Researcher: The target is an anti-sigma factor antagonist from Cyanophyceae.

Target sequence: MPPIATNSIVKVVRPSDSLNGNKINSFLKEVSEAISTETKAVLINLQDVIFMDSSGLGAIVSAFKTVCSVGVRFAICSINDQVKMLFELTGMDQVFDIFADQDEFVSKVLLS

Starting nanobody, numbered sequentially along the chain: QVQLQESGGGLVQAGGSLRLSCAASGTIRSINIMGWYRQAPGKERELVASIKFSGSTRYADSVKGRFTISRDNAKNTVYLQMNSLKPEDTAVYYCAVGRFGNLRARDAYEYWGQGTQVTVSS

The two are predicted to dock like this:
């Protein structure tokens, strides 16, 4: 994998399991800490998230608002079919920029 | 602050084609959503097409199959290819962009262009 020539610029947050309960606060803290003056994008890598309910979706929406409000690009990658269905059912597929995987997103950011 | 510059409008015969362009400039860290709206005299401004950084698109039913939205992320430019134009397409076309990526919500668009006139004669 090529080094992210801008690895201080693209920050990846990768929750390690279901995004619920006590994990929401640590997730949102990690998203907030990923933002610096040099950050151009925050990528939420959901490859380890097997299941997401409404509280997990709320956390993603909160992260989206936080990141976009300061002019930083927000994207999601590596969602499974359950998460995809949840996004479609709630209309969040119209809101979020979703990529198949992290490499696809990084490549698109570098070509920008 | 974001500045939007539209181009490509004009007068065209029914059945013809036009290509609109809109370049965004200014103090921009990222643009997530870009779109085109139109407003005919006496009507509300309506969505024509929108596109996210990822390439996902949405079209008004009235333009599906005839119009194609695209974007060049390196140039922060959005395009609208309008084919098979009808007199009903006559309107002022507005470019709009925003930091939030809601393909449907007009409120997601924070910056608007001045508009470019498209007139389709029979």
């Amino acid at each position: 994998m090529p080094p992210i020539a801008t690895n201080s610029i693209v920050k990846v947050v990768r929750p390690s399991d279901s995004l619920n309960g006590n994990k929401i606060n640590s997730f949102l803290k990690e998203v907030s800490e990923a933002i610096s003056t040099e950050t151009k994008a925050v990528l939420i890598n959901l490859q380890d998230v097997i299941f997401m309910d409404s509280s997990g979706l709320g956390a993603i929406v909160s992260a989206f608002k936080t990141v976009c409000s300061v002019g930083v690009r927000f994207a999601i990658c590596s969602i499974n079919d359950q998460v995809k269905m949840l996004f479609e059912l709630t209309g969040m597929d119209q809101v979020f920029d979703i990529f198949a995987d992290q490499d696809e997103f990084v490549s698109k950011v570098l070509l920008s | 602050q974001v500045q939007l510059q539209e181009s490509g409008g004009g007068l065209v015969q029914a059945g013809g084609s036009l290509r609109l362009s809109c370049a965004a400039s200014g103090t921009i860290r990222s643009i997530n959503i870009m779109g085109w709206y139109r407003q005919a005299p006496g009507k509300e401004r309506e969505l024509v097409a929108s596109i996210k950084f990822s390439g996902s698109t949405r079209y008004a039913d009235s333009v599906k199959g005839r119009f194609t939205i695209s974007r060049d992320n390196a140039k922060n430019t959005v395009y609208l290819q309008m084919n098979s134009l009808k007199p009903e397409d006559t309107a002022v076309y507005y470019c709009a962009v925003g930091r939030f990526g809601n393909l449907r919500a007009r409120d997601a668009y924070e910056y608007w262009g001045q508009g470019t006139q498209v007139t389709v004669s029979s």

Modeller: Every structure and binding outcome here is a computational prediction, not a measurement.

Researcher: Estimate whether R29L+S30L+R99S in the binder improves, impairs or maintains binding.

Modeller: It likely impairs it severely, and no reliable pose emerges. In the starting design, R29 in CDR1 hydrogen-bonds to the backbone of target S36, T39 and V70, and S30 to that of target G71. R99 in CDR3 does the same with target C68 and S69. Leucine side chains cannot make such bonds and serine lacks arginine's reach, but no single edit can be blamed.

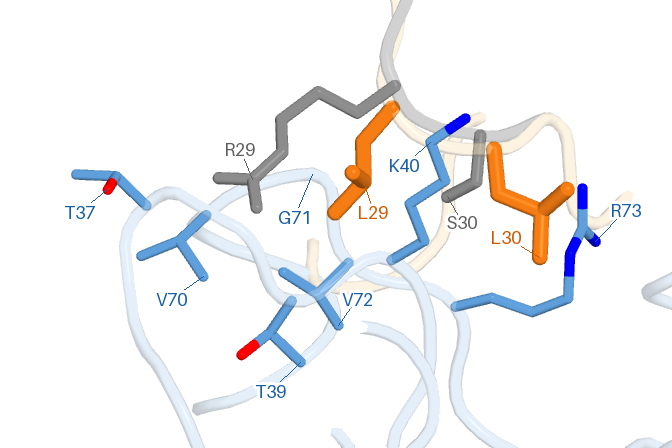
R29L and S30L are laid onto the earlier pose near target T39, V70, G71 and R73, with old side chains gray, new ones orange and target residues blue. In every panel, a dashed line is a polar contact in that particular model; the text goes by what most predictions agree on, which may be fewer bonds.

Researcher: What's the binding outcome of S54T?

Modeller: A large predicted reduction. Binder S54 in CDR2 hydrogen-bonds to target D97 and rests against target F99. Threonine keeps the hydroxyl, yet the model cannot place this mutant confidently, which suggests there is little room for an added methyl.

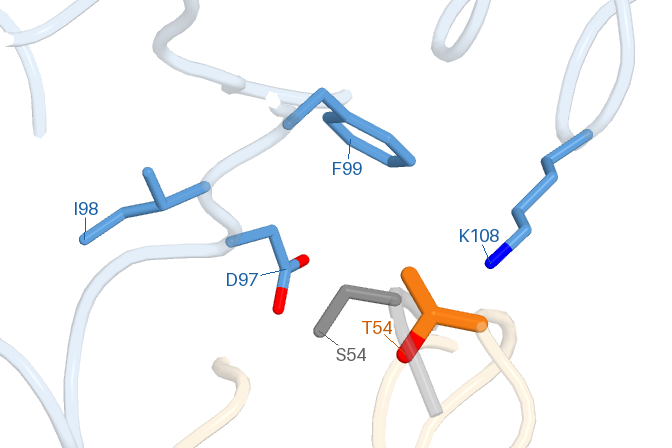
S54T is shown with target D97, I98, F99 and K108.

Researcher: Does K52V improve binding, or is it a liability?

Modeller: Neither; it's predicted to be about neutral. Binder K52 in CDR2 hydrogen-bonds to the backbone of target F96 and lies against target D97. Valine keeps only the D97 contact. Elsewhere, binder R99 loses its bond to target S69, while framework R71 no longer sits near the like-charged target R73. The lysine seems dispensable, and the starting design remains the current lead.

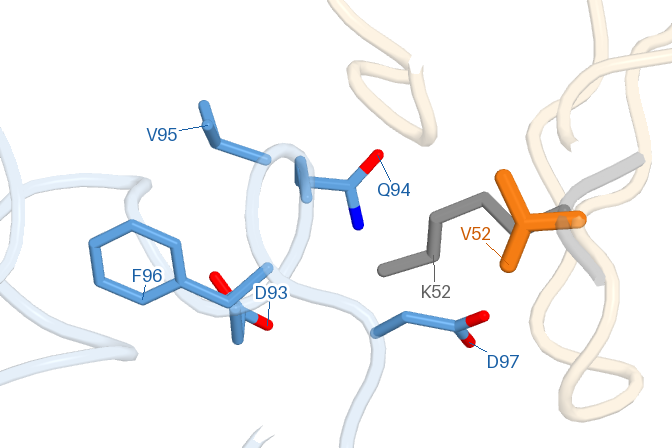
K52V is shown with target V95, F96 and D97.

Researcher: How does R29E+N102V+L103T alter the way the binder recognises the target?

Modeller: Predicted recognition worsens sharply, leaving no dependable pose. Glutamate at binder position 29 cannot donate arginine's hydrogen bonds. In CDR3, N102 lies against target V95 and L103 bonds backbone to backbone with target Q94. Two beta-branched replacements might distort that stretch, though the three effects cannot be separated.

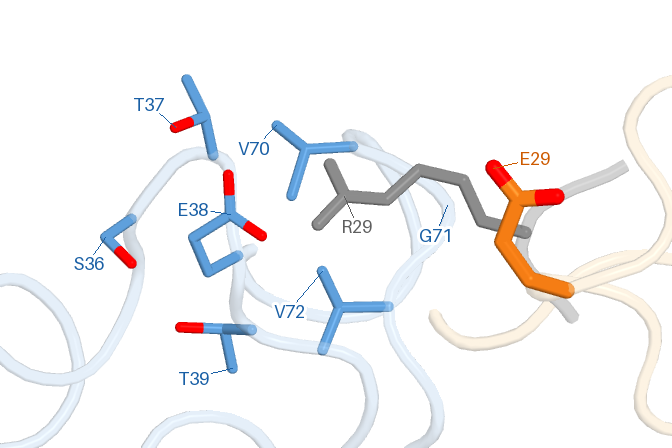
R29E is laid onto the earlier pose near target S36, T39, V70 and G71.

Researcher: Estimate whether F53H improves, impairs or maintains binding.

Modeller: It likely impairs it greatly. Binder F53 in CDR2 nestles among target R73, F99, K108 and V109, where hydrophobic side chains and the long stems of charged ones can suit a nonpolar ring. Histidine is smaller and more polar, which may be why no convincing complex forms.

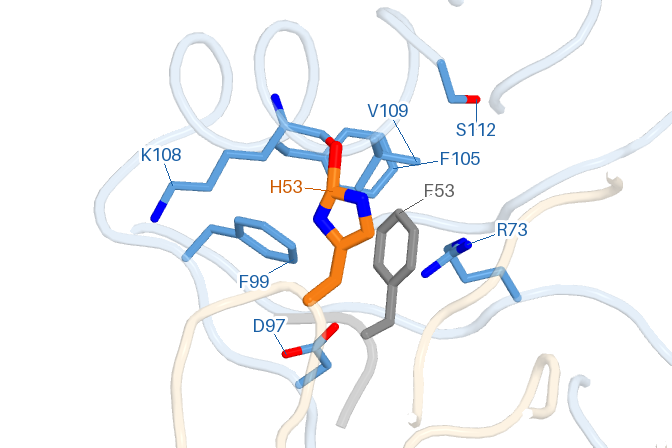
F53H is shown with target R73, F99, K108 and V109.

Researcher: What's the binding outcome of K52L?

Modeller: A predicted improvement, so this mutant becomes the current lead. Leucine gives up lysine's bond to target F96 and only grazes target Q94 through D97, while binder F53 gains a backbone hydrogen bond to target K108. Leucine may let CDR2 settle better, though its own contacts don't explain why it outdoes valine.

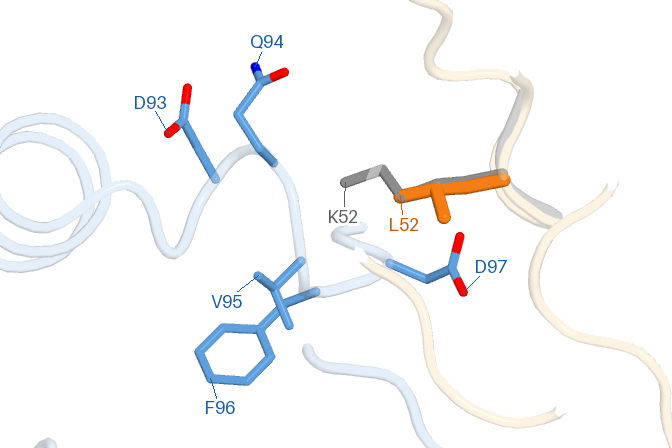
K52L is shown with target Q94, V95, F96 and D97.

Researcher: Does S30D+F53Y+S54G, added to that lead, improve binding, or is it a liability?

Modeller: It's a major predicted liability, with no trustworthy pose. The mutant puts a charge where binder S30 bonds to the backbone of target G71, adds a hydroxyl to the ring at 53, and removes the serine hydroxyl that bonds to target D97. Any of these could contribute.

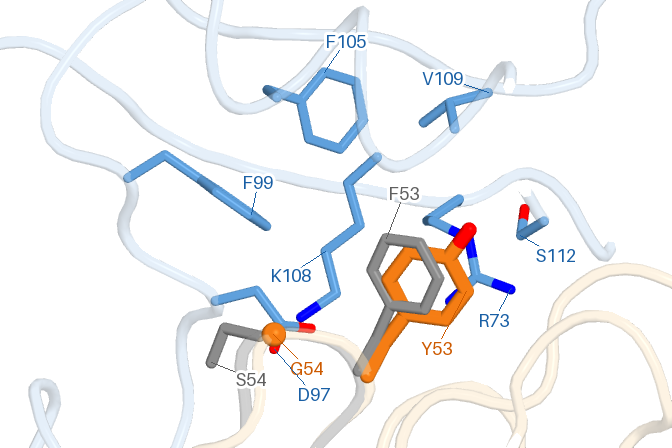
F53Y and S54G are laid onto the earlier pose near target R73, D97, F99 and K108.

Researcher: How does G55W alter recognition of the target?

Modeller: Recognition is expected to worsen greatly. Binder G55 in CDR2 only brushes target K108, and with tryptophan the model finds no settled pose. The loop may lack space for the ring, or need a backbone shape that glycine adopts easily.

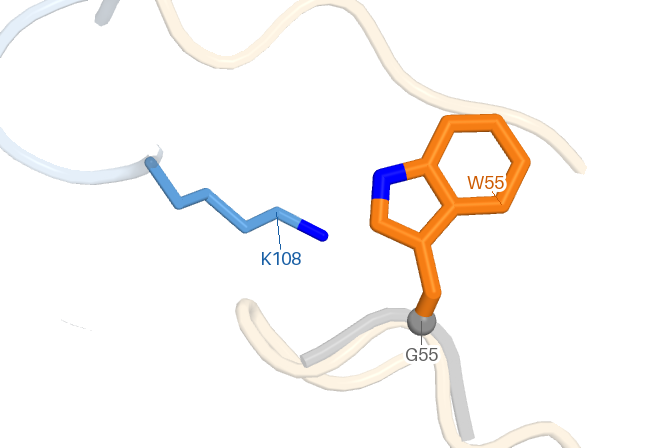
G55W is laid onto the earlier pose beside target K108.

Researcher: Estimate whether S54R+F100Y+G101A improves, impairs or maintains binding.

Modeller: It likely impairs it heavily, and the placement becomes uncertain. In the current lead's CDR3, F100 leans on target F64, C68 and S69, while G101 skims target F64, Q94 and V95. All three edits add bulk. Arginine could in principle pair with target D97, but crowding at binder position 54 is plausible given the threonine result.

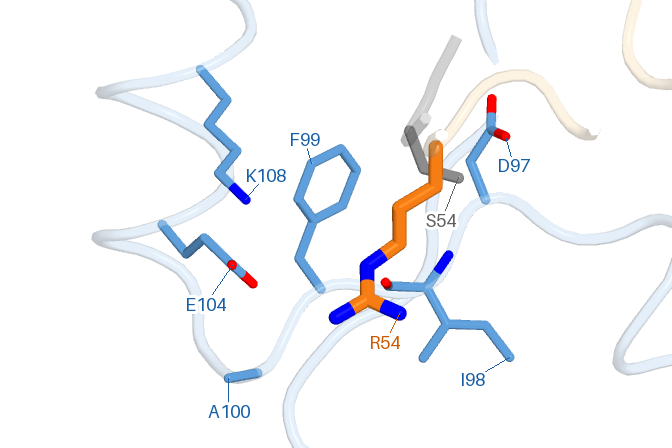
S54R is shown with target D97, F99, E104 and K108.

Researcher: What's the binding outcome of F53Y alone?

Modeller: A steep predicted reduction, without a credible pose. The only addition is a hydroxyl on the ring that sits among target R73, F99, K108 and V109, so that site may have no room or partner for it. This edit could by itself account for the earlier S30D+F53Y+S54G result.

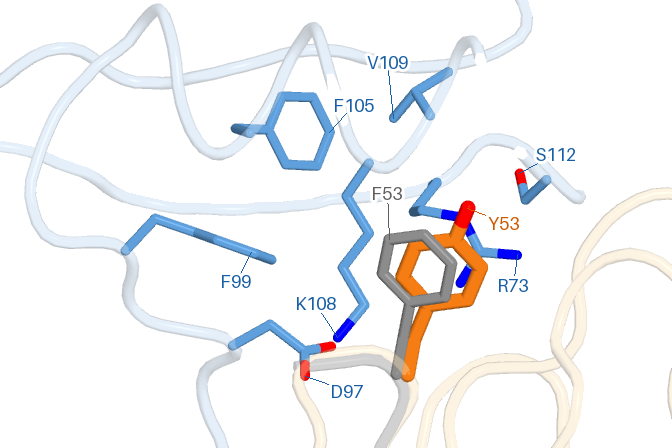
F53Y is laid onto the earlier pose near target R73, F99, K108 and V109.

Researcher: Does I33L+R99Y+L103M improve binding, or is it a liability?

Modeller: It's modelled as a serious liability, with no clear docking position. Binder I33 in CDR1 has no steady target contact, so any effect there is probably indirect. Tyrosine replaces the arginine that bonds to target S69, and methionine replaces the leucine lying against target Q94. The combination doesn't tell us how each edit would fare in another setting.

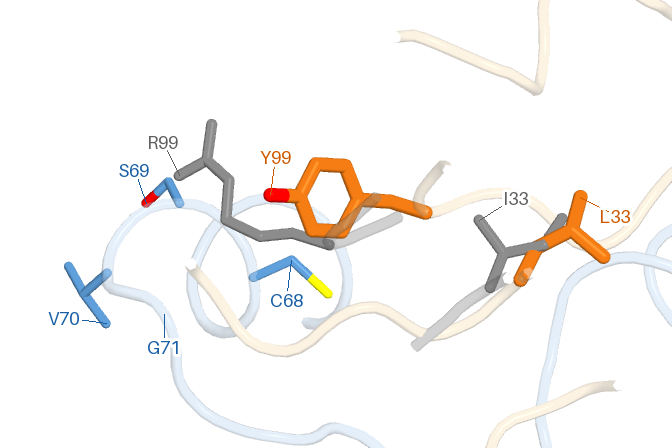
R99Y and I33L are shown with target C68, S69, V70 and G71.

Researcher: How does I31L+S54Q+G101L alter recognition?

Modeller: Predicted recognition deteriorates badly, and the pose is unresolved. Binder I31 in CDR1 bonds to target R73 through its backbone, which leucine could in principle still do. The other edits put larger side chains beside target D97 and V95, so crowding is possible, but the cause isn't isolated.

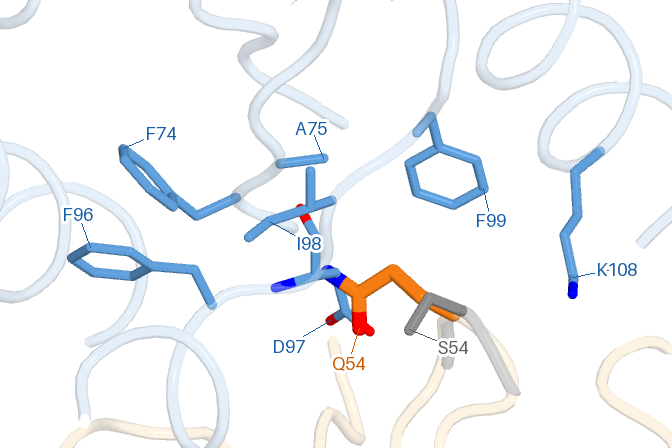
S54Q is laid onto the earlier pose near target D97, I98, F99 and K108.

Researcher: Estimate whether F53M improves, impairs or maintains binding.

Modeller: It likely impairs it substantially. Methionine keeps the contact with target V109 but loses target R73, F99 and K108, along with the backbone bonds at this position. Binder R29 and S30 also lose contacts with target V70 and G71. Hydrophobicity alone seems insufficient: the flat phenyl ring may seat CDR2 and help position CDR1.

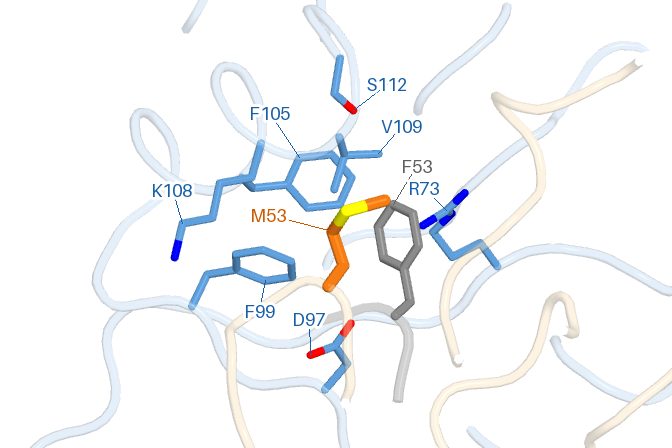
F53M is shown with target R73, F99, K108 and V109.

Researcher: What's the binding outcome of R99F?

Modeller: A large predicted reduction, with no firm pose. Binder R99 touches target S69 and hydrogen-bonds to its backbone, a bond phenylalanine's side chain cannot make. The loss may matter in this version of CDR3, or the new ring may fit poorly beside binder F100.

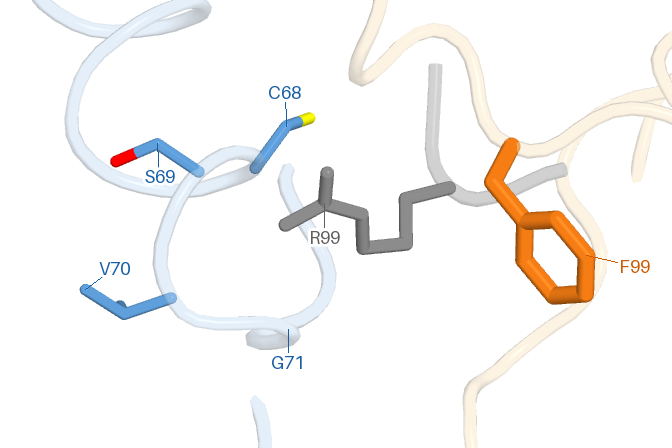
R99F is shown with target C68, S69, V70 and G71.

Researcher: Does R104H improve binding, or is it a liability?

Modeller: It's a predicted liability, though a less drastic one. Binder R104 in CDR3 rests on target Q94, and histidine keeps that contact and adds a hydrogen bond. However, binder F53 loses its backbone bond to target K108, S54 packs less against target D97, and F100 leaves target S69. The local gain seems to be outweighed by loosening elsewhere.

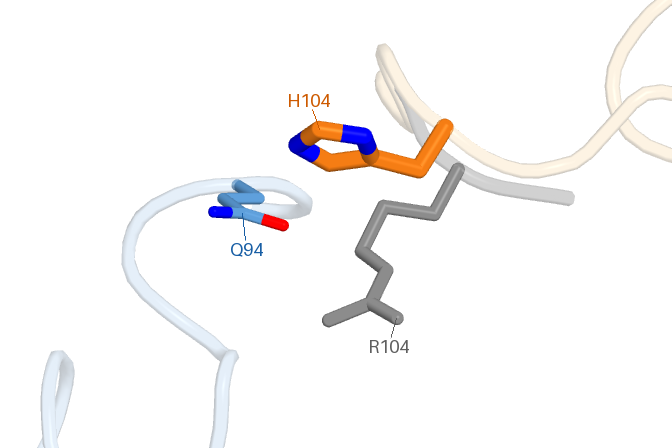
R104H is shown with target Q94.

Researcher: How does N102D alter recognition?

Modeller: Predicted recognition improves, and the current lead now carries K52L+N102D. Aspartate at this CDR3 position lies against target V95 just as asparagine does, so the contacts don't explain the gain. The negative charge might steady an arginine-rich loop, but that is conjecture.

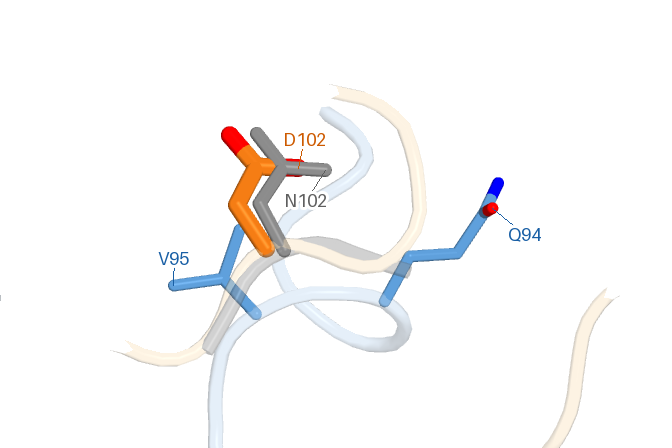
N102D is shown with target Q94 and V95.

Researcher: Estimate whether F53E+D102M+L103Q improves, impairs or maintains binding.

Modeller: It likely impairs it severely, and the model gives no reliable arrangement. Glutamate replaces the binder's ring with a charge beside target F99 and V109, methionine removes the newly favored aspartate by target V95, and glutamine changes the side chain on target Q94. Single edits make position 53 a strong suspect, without clearing the others.

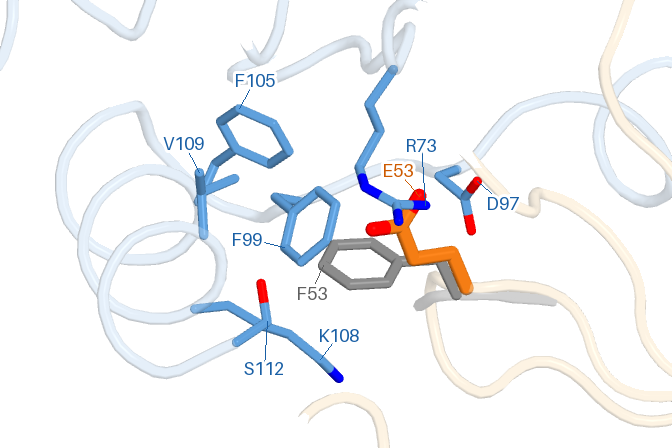
F53E is laid onto the earlier pose near target R73, F99, K108 and V109.

Researcher: What's the binding outcome of S30T+F53Y+R104Q?

Modeller: A sharp predicted reduction, again without a dependable pose. Threonine adds a branch where binder S30 meets target G71 and R73, and glutamine removes the charge from the residue resting on target Q94. Since F53Y is so damaging alone, this says little about either.

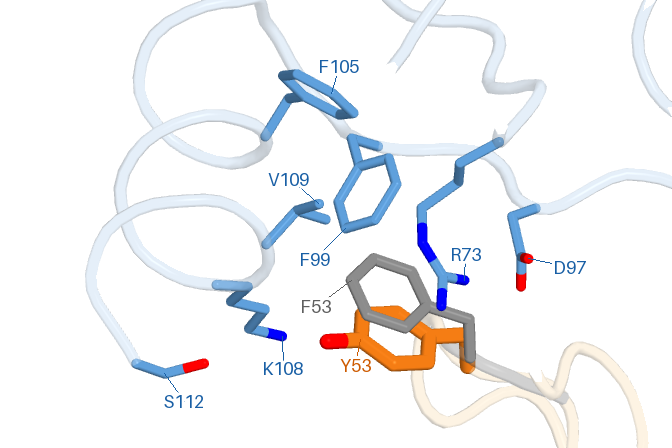
F53Y is shown with target R73, F99, K108 and V109.

Researcher: Does R99Y+F100G+L103R improve binding, or is it a liability?

Modeller: It's predicted to improve binding greatly, and becomes the current lead. Binder R103 keeps the backbone bond and packing with target Q94 and adds a side-chain hydrogen bond to it. Y99 gives up the bond to target S69 and only grazes target C68. G100 sheds phenylalanine's packing along the helix from target F64 to S69.

Elsewhere, binder R29 trades a bond to the backbone of target V70 for one to C68, L52 settles against target D97, and F53 reaches target F105. Binder S30 loses a bond to target G71, and F53 its backbone bond to target K108.

Glycine may let CDR3 relax, which could explain why an aromatic residue at 99 is tolerated here but not beside binder F100. Still, none of the three edits can take the credit alone.

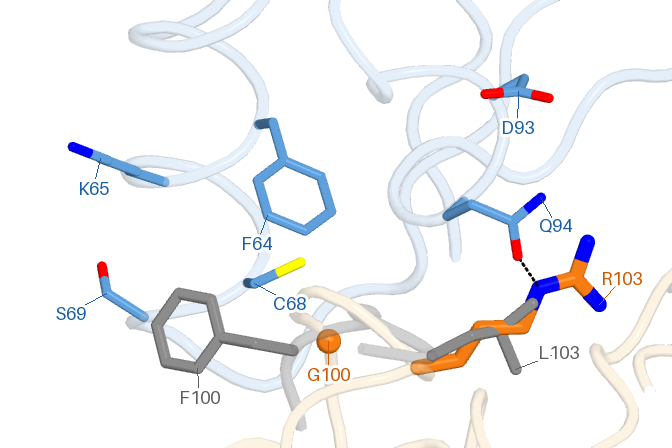
F100G and L103R are shown with target F64, C68, S69 and Q94.

Researcher: Which design is best overall?

Modeller: The one carrying K52L+R99Y+F100G+N102D+L103R. It has a confidently modelled interface and is predicted to bind far better than the start.

Its sequence is: QVQLQESGGGLVQAGGSLRLSCAASGTIRSINIMGWYRQAPGKERELVASILFSGSTRYADSVKGRFTISRDNAKNTVYLQMNSLKPEDTAVYYCAVGYGGDRRARDAYEYWGQGTQVTVSS

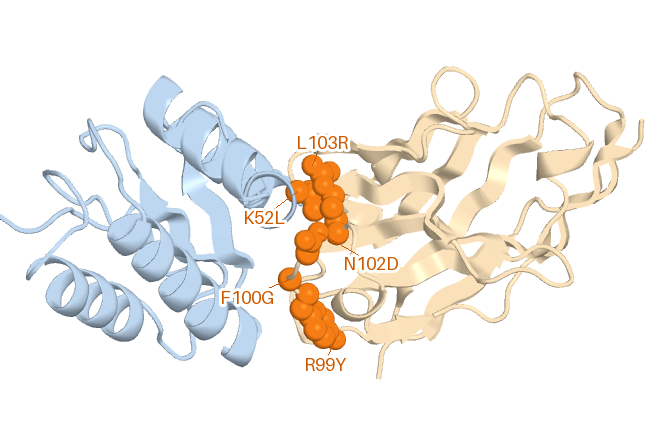
The whole final complex is shown with the target pale blue, the binder pale orange and the side chains that differ from the start as orange spheres.

Researcher: What does this target want from a binder?

Modeller: The predictions favor a CDR2 anchor: phenylalanine at binder position 53, set among target R73, F99, F105, K108, V109 and S112, and a small serine at 54 bonding to target D97. Leucine is preferred at binder position 52, and glycine over tryptophan at 55.

In CDR1, the best design keeps R29 bonding to the backbone of target C68, with S30 and the backbone of I31 meeting target R73, though none is tested alone. In CDR3, the predictions favor D102 against target V95 and R104 against target Q94, plus Y99, G100 and R103 as a set, with R103 hydrogen-bonding to that same glutamine.

They argue against polar or flexible replacements for binder F53, extra bulk at 54 or 55, and phenylalanine at 99 in the original CDR3. Even an edit that adds a hydrogen bond can be unfavorable when contacts elsewhere loosen.